# Mutating a minibinder against a streptococcal LysR substrate-binding domain

The target is a LysR substrate-binding domain-containing protein from Streptococcus.

Target sequence: MQFNATDALEQLLNRQLDIALAITSSLPNITELEATFLYQSPIYLVVENSHPLSTLKTAKSTDLNNQTLMVSQISPKELKEAQEKVISKSQVKTFDSPNHSSTITNILSGRGVCLVPGFLKDNTPNLMWIPFEETSGIACSIVKRKDNHREVVQDFQKLLNKLLQDN

Starting binder: SDDDEELVAELEGLEPELVRRFIKEVKELVESGEVKGITVKEDEPPSGALIAVKVDDDGKATVRILRRFLLALLARR

Here is the predicted structure of the unmutated complex.
Amino acid sequence: MQFNATDALEQLLNRQLDIALAITSSLPNITELEATFLYQSPIYLVVENSHPLSTLKTAKSTDLNNQTLMVSQISPKELKEAQEKVISKSQVKTFDSPNHSSTITNILSGRGVCLVPGFLKDNTPNLMWIPFEETSGIACSIVKRKDNHREVVQDFQKLLNKLLQDN
Amino acid sequence: SDDDEELVAELEGLEPELVRRFIKEVKELVESGEVKGITVKEDEPPSGALIAVKVDDDGKATVRILRRFLLALLARR
Repeated sequence: MQFNATDALEQLLNRQLDIALAITSSLPNITELEATFLYQSPIYLVVENSHPLSTLKTAKSTDLNNQTLMVSQISPKELKEAQEKVISKSQVKTFDSPNHSSTITNILSGRGVCLVPGFLKDNTPNLMWIPFEETSGIACSIVKRKDNHREVVQDFQKLLNKLLQDN
Repeated sequence: SDDDEELVAELEGLEPELVRRFIKEVKELVESGEVKGITVKEDEPPSGALIAVKVDDDGKATVRILRRFLLALLARR
């Protein structure tokens, strides 16, 4: 029997947490836990407002030809797969950007573009968020122990549904 | 109100407008009776989670949430 090494899953199993929202693809099949799909996050190409790509309604891998694409080794599986599609289908330079804050700063200064999960999309000024076509996105699930019958799980699931469903 | 002020103190690392919107949504959730108060922290949740929740024996919920995820959730409204 295999356990995921993430701290969130360990804390659920030892009852230090009641619920967590996590990326579904990161979840092992653990008998004591259940995951309930909540949200499919798109992946966006993020550029600065005046970037030539900023007028696209959607982005394909080939649209990124001759761009500098920021990547991170700690990206979720689906994001890495999207980055790999761009690299395989276009002429990009890549450069490691280790965290979200550095990535945003580099975009705004004109040093590159990035693929970013939609669950991080916000109202930061001077960014354009363009849906990336060549992905199914990133599934996110509520995770709890199967024996956890507390109403707080339902309350937080309802809260997250309300916040994620409102456009 | 006194409840709003207490929750704002626990959220001091977040923008005030976002805190007020979050408090409004949370008030609608307190209907269960199991949650008697909510503390939200700007701490990083445990590895592998975007949000993590523990409700203690007194009915107080501690919510740990990535700041950028909270900002993104509230921006969708």

Nothing here was measured: every structure and outcome is a computer prediction.

## I38→V and A52→L

This pair loosened the binder's predicted hold on the target. Binder position 52 sits in the strand that pairs with the target's backbone. Alanine there touched the target's L17, and leucine also reached A20, while position 38 only grazed the target's F156 with either side chain. However, the binder's P46 lost the target's D7, A8 and Q11, so the extra bulk may have displaced that loop. The starting binder remained the template, the best design so far.

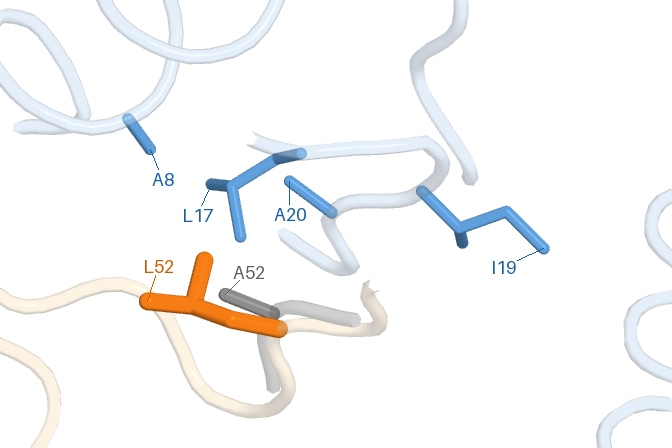
A52→L near target A8, L17, I19 and A20, with the old side chain gray, the new one orange and target residues blue. The close-ups each come from a single predicted structure, whose polar contacts are dashed; the discussion ignores those that don't recur across predictions.

## L29→N and E34→L

With these mutations, recognition of the target was expected to stay about the same. In the binder's first helix, L29 had rested on the target's D155 and L159, and asparagine kept only L159. Leucine at loop position 34 settled against the target's E151, which glutamate had merely brushed. The small loss and gain may have offset each other, and neither mutation was kept.

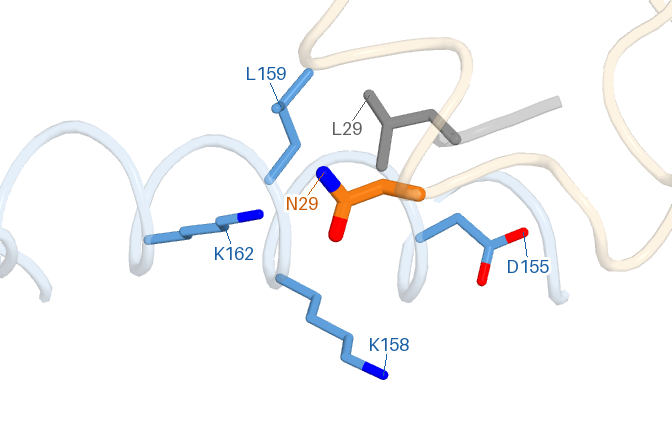
L29→N beside target D155, K158, L159 and K162.

## A61→K and F69→Q

This variant was predicted to bind far less favorably than the template and had no reliable placement on the target. A61, in the binder's fourth strand, had touched the target's F156, while F69, in its second helix, had lain against the target's L21 and F119. Polar side chains probably suit these greasy surfaces poorly, though either mutation could have been responsible.

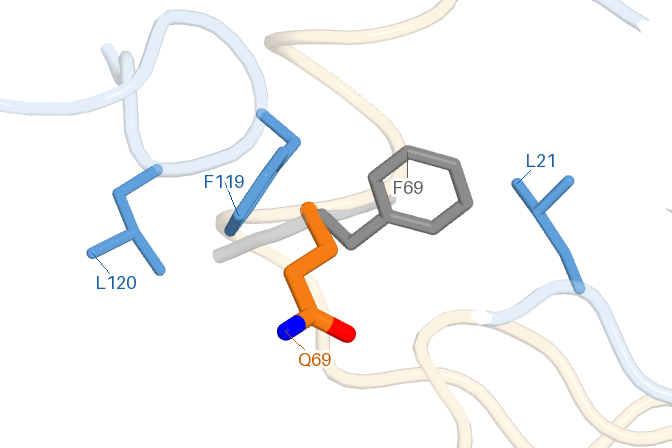
F69→Q with target L21, F119 and L120.

## E34→K and R77→S

This design brought no real change in predicted binding. Lysine at binder position 34 formed a salt bridge with the target's D155, a natural match for an acidic patch. At the binder's tip, serine gave up arginine's faint contact with the target's D166. An exposed salt bridge competes with water, which may explain why this one did not visibly help. The template stayed as it was.

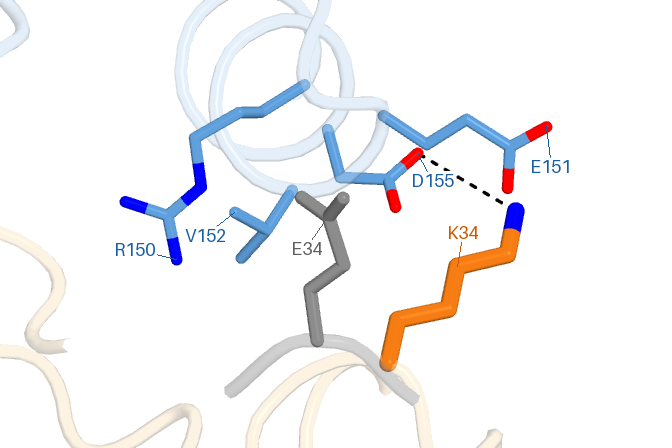
E34→K near target R150, E151, V152 and D155.

## L29→Y and F69→W

The modelled interface was worse than the template's, and both mutations were dropped. Tyrosine at binder position 29 lost leucine's contacts with the target's D155 and L159, and the binder's nearby E25 lost its salt bridge to the target's K162. Tryptophan at 69 kept the target's L21 and F119 and added Y39, but that wider reach did not make up for the losses.

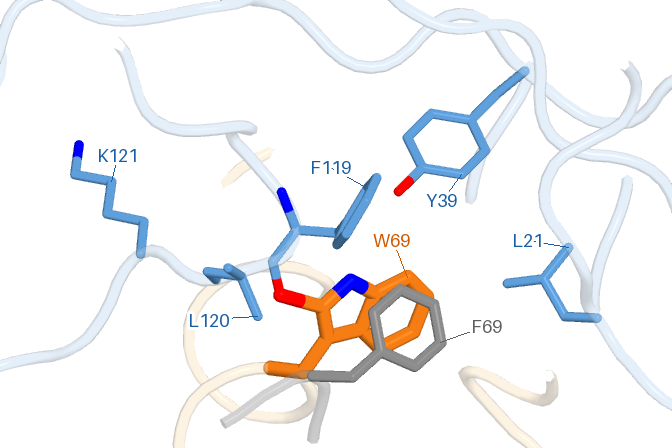
F69→W among target L21, Y39, F119, L120 and K121.

## I51→L and F69→Y

Together, these weakened the predicted grip. Leucine at binder strand position 51 preserved the backbone hydrogen bond and packing with the target's L21, and also reached L160. Tyrosine at 69, however, lost the target's L21 and hardly met F119. A hydroxyl that fits poorly on this nonpolar patch is a plausible cause, although the two mutations were not separated. Neither was carried forward.

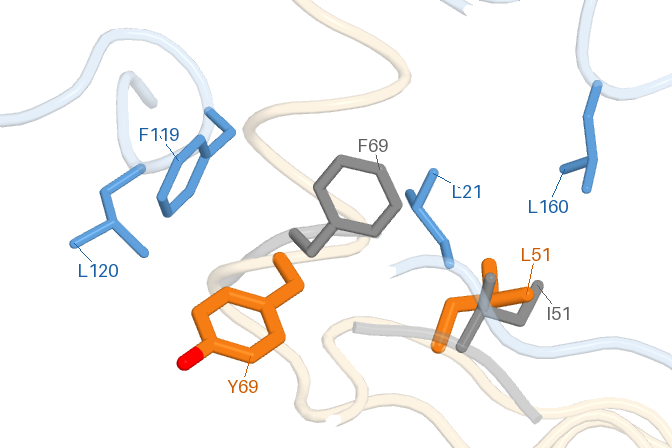
I51→L and F69→Y with target L21, F119, L120 and L160.

## V30→L

With this single mutation, recognition was predicted to improve. Valine, just past the binder's first helix, had made no lasting contact, whereas the longer leucine reached the target's D155. The binder's V26 took over from E25 against the target's L159, and its A75 and R76 gained hydrogen bonds to the target's N123 and G118. The added length seems to have reseated the binder, at the price of its E25 salt bridge. This became the template.

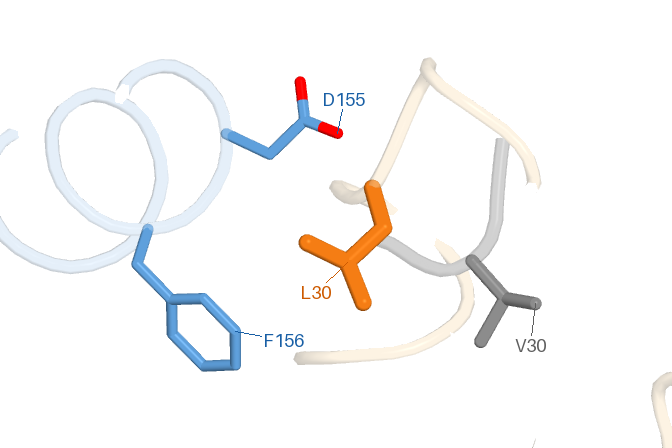
V30→L near target D155 and F156, with the old binder laid onto the new pose.

## L29→H and L71→R

The modelled complex was more favorable than the template's. Histidine at binder position 29 kept leucine's packing against the target's L159 and K162 and added a hydrogen bond to K162. In the binder's second helix, L71 had only skimmed the target's D122, and arginine made a salt bridge with it. The binder's L30 also gained the target's F156. Both mutations offered a polar partner to a charged residue, so either could have helped, and both joined the template.

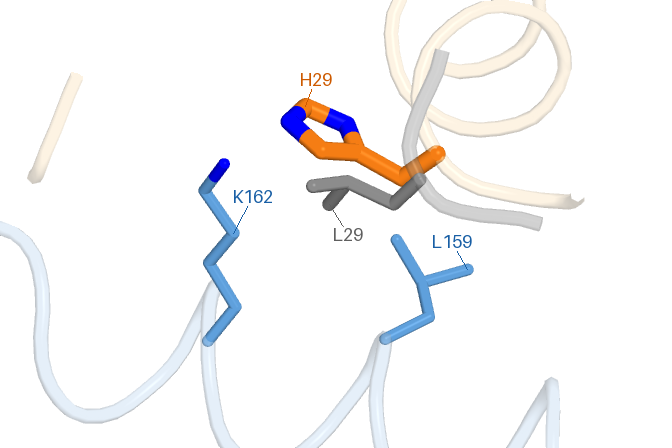
L29→H beside target L159 and K162.

## S32→R and K54→I

This design was a step back in predicted binding and was set aside. In a binder loop, S32 had hydrogen-bonded to the target's D155 and touched E151, but arginine held neither, despite its complementary charge. At binder strand position 54, isoleucine still touched the target's Q16 and L17, yet lost lysine's salt bridge to D18 and hydrogen bond to the R15 backbone. Those losses apparently outweighed any relief from removing a positive charge near the target's R150.

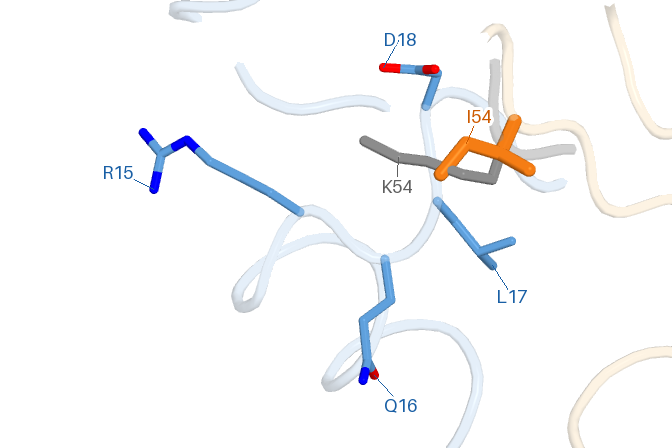
K54→I with target R15, Q16, L17 and D18.

## E10→D and A49→Y

The computed interface was about as good as the template's, which stayed in place. Binder position 10 had no steady contact with either acid. At loop position 49, tyrosine turned alanine's glancing contacts into packing against the target's A5, A8, L9, A20 and A22. Meanwhile, the binder's P46 left the target's D7, A8 and Q11, so the loop appears to have traded one foothold for another.

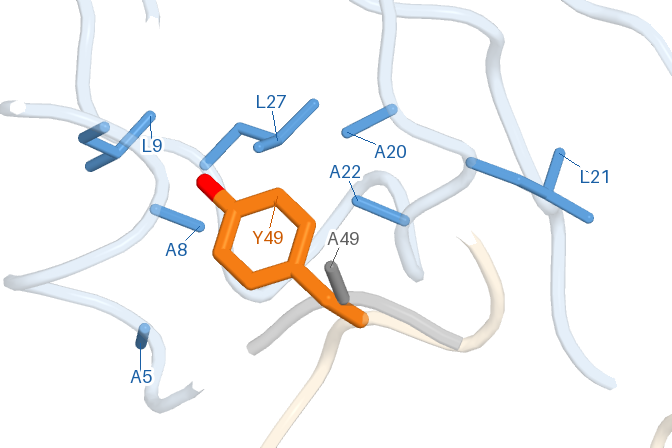
A49→Y among target A5, A8, L9, A20, L21, A22 and L27.

## I51→S and A61→S

These mutations left the predicted hold far weaker, and the binder could not be placed with confidence. Its I51 had packed against the target's L21 and L160, while its A61 now only brushed the target's F156. Serine can still form backbone hydrogen bonds, but offers little nonpolar surface. Losing the isoleucine is a likely cause, although position 61 also changed in the earlier design that lost its placement.

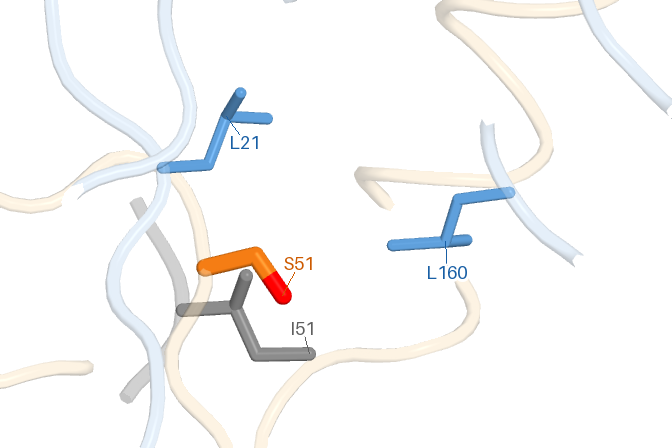
I51→S beside target L21 and L160.

## E34→P and P46→Y

Recognition was expected to improve with this pair. Proline at binder position 34 rested on the target's V152, giving up a hydrogen bond to that residue's backbone but removing a negative charge near the target's E151. Leucine and lysine had also removed that charge without a net gain, so charge alone is an unlikely explanation.

Tyrosine at binder position 46 exchanged the target's D7, A8 and Q11 for M1. The binder's S47, L50 and R64 gained contacts with the target's A8, F3 and Q11, respectively, suggesting a better fit around the target's N-terminus. Both mutations entered the template, with the credit unresolved.

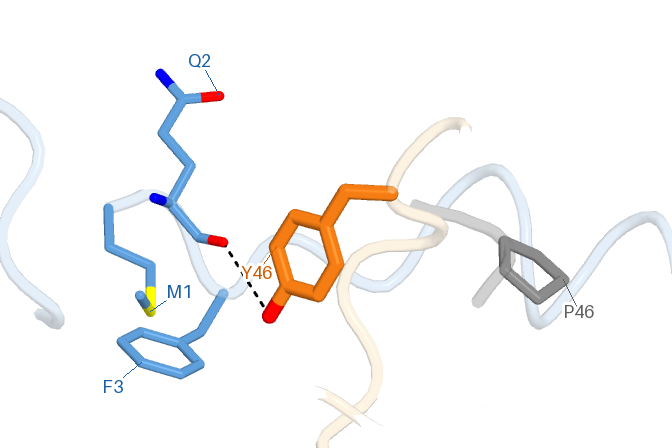
P46→Y near target M1, Q2 and F3, with the old binder laid onto the new pose.

## L30→R and R77→T

This variant was predicted to bind less favorably than the template and was not kept. Arginine at binder position 30 lost leucine's packing against the target's D155 and F156, and the binder's V26 lost F156 too. Threonine at the binder's tip touched the target's N167, but gave up L163 and a hydrogen bond to the K162 backbone. Given leucine's earlier benefit, position 30 probably accounted for part of the decline.

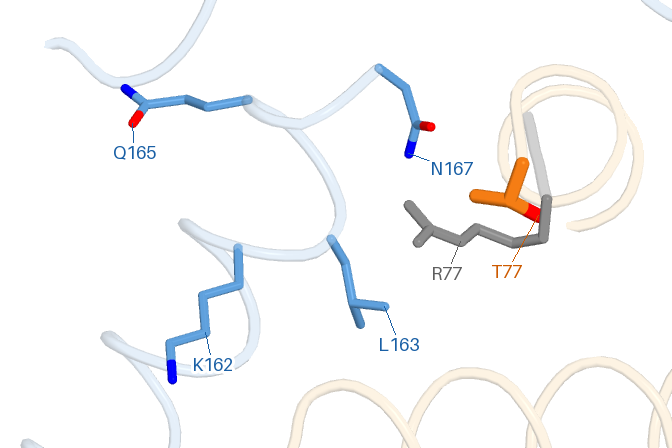
R77→T near target K162, L163, Q165 and N167.

## F69→W

On its own, this mutation set predicted binding back from the template. Tryptophan touched the same target residues as phenylalanine: L21, F119 and L164. Elsewhere, the binder's V26, V53 and L66 lost the target's F156, I19 and F3, respectively. The larger ring may have nudged the binder out of its close fit, and phenylalanine stayed.

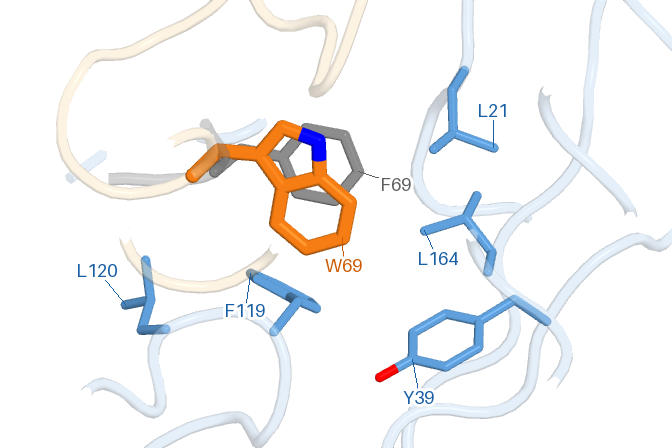
F69→W among target L21, Y39, F119, L120 and L164.

## I51→M and R68→T

The modelled interface was poorer than the template's, so neither mutation was kept. Methionine at binder position 51 retained isoleucine's contacts with the target's L21 and L160. In the binder's second helix, threonine lost R68's hydrogen bond to the target's H100 and instead bonded to the F119 backbone. The binder's F69 also lost the target's F119, and its R71 lost D122, suggesting that the helix had shifted.

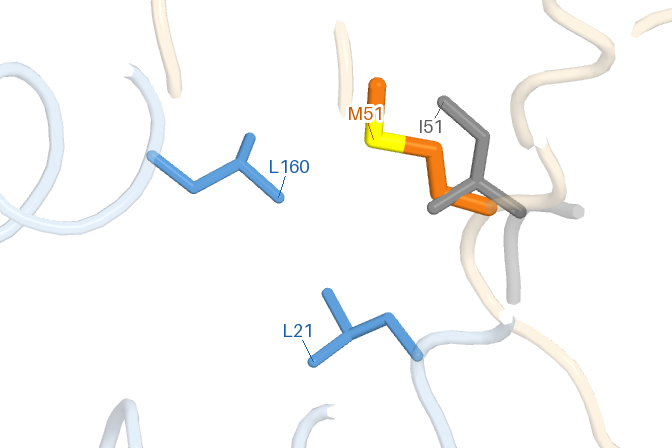
I51→M with target L21 and L160.

## A49→V

This mutation slackened the predicted hold. Valine in the binder's loop reached the target's F3, N4, A5 and A8, but the binder's S47 lost its backbone hydrogen bond to A8, and its L50 lost F3. As with tyrosine, new contacts displaced existing ones. The contacts do not settle why the exchange was costlier here.

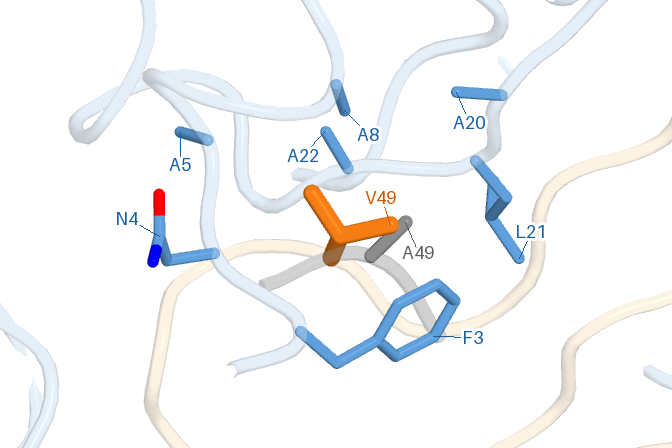
A49→V among target F3, N4, A5, A8, A20, L21 and A22.

## What this target wants from a binder

The best design carried L29→H, V30→L, E34→P, P46→Y and L71→R. It was predicted to bind far better than the starting binder, with a confidently modelled interface.

Final binder: SDDDEELVAELEGLEPELVRRFIKEVKEHLESGPVKGITVKEDEPYSGALIAVKVDDDGKATVRILRRFLRALLARR

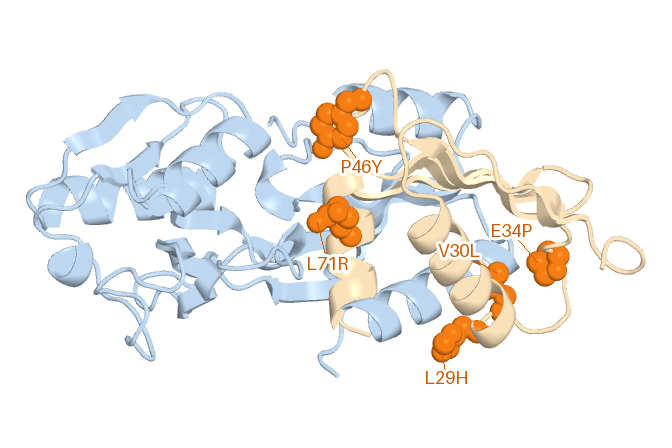
The final complex, with the target pale blue, the binder pale orange and side chains that differ from the start as orange spheres.

The predictions favor a binder strand, residues 50 to 55, that hydrogen-bonds along the target's D18 to L21. Around it, they favor closely fitted nonpolar side chains: binder I51 against target L21 and L160, binder F69 against target L21, F119 and L164, and binder L30 against target D155 and F156. Binder P34 and Y46 cover the target's V152 and M1, though they were only tested together.

At the edges, the predictions favor polar side chains that reach a specific partner: the binder's K54 with the target's D18, R68 with H100, and R71 with D122, with H29 lying against K162.

They argue against polar replacements at binder positions 51, 61 and 69, arginine at 30, and any ring larger than phenylalanine at 69. Extra bulk at 49 or 52 brought no predicted gain either, probably because a new contact is worth little when it dislodges its neighbors.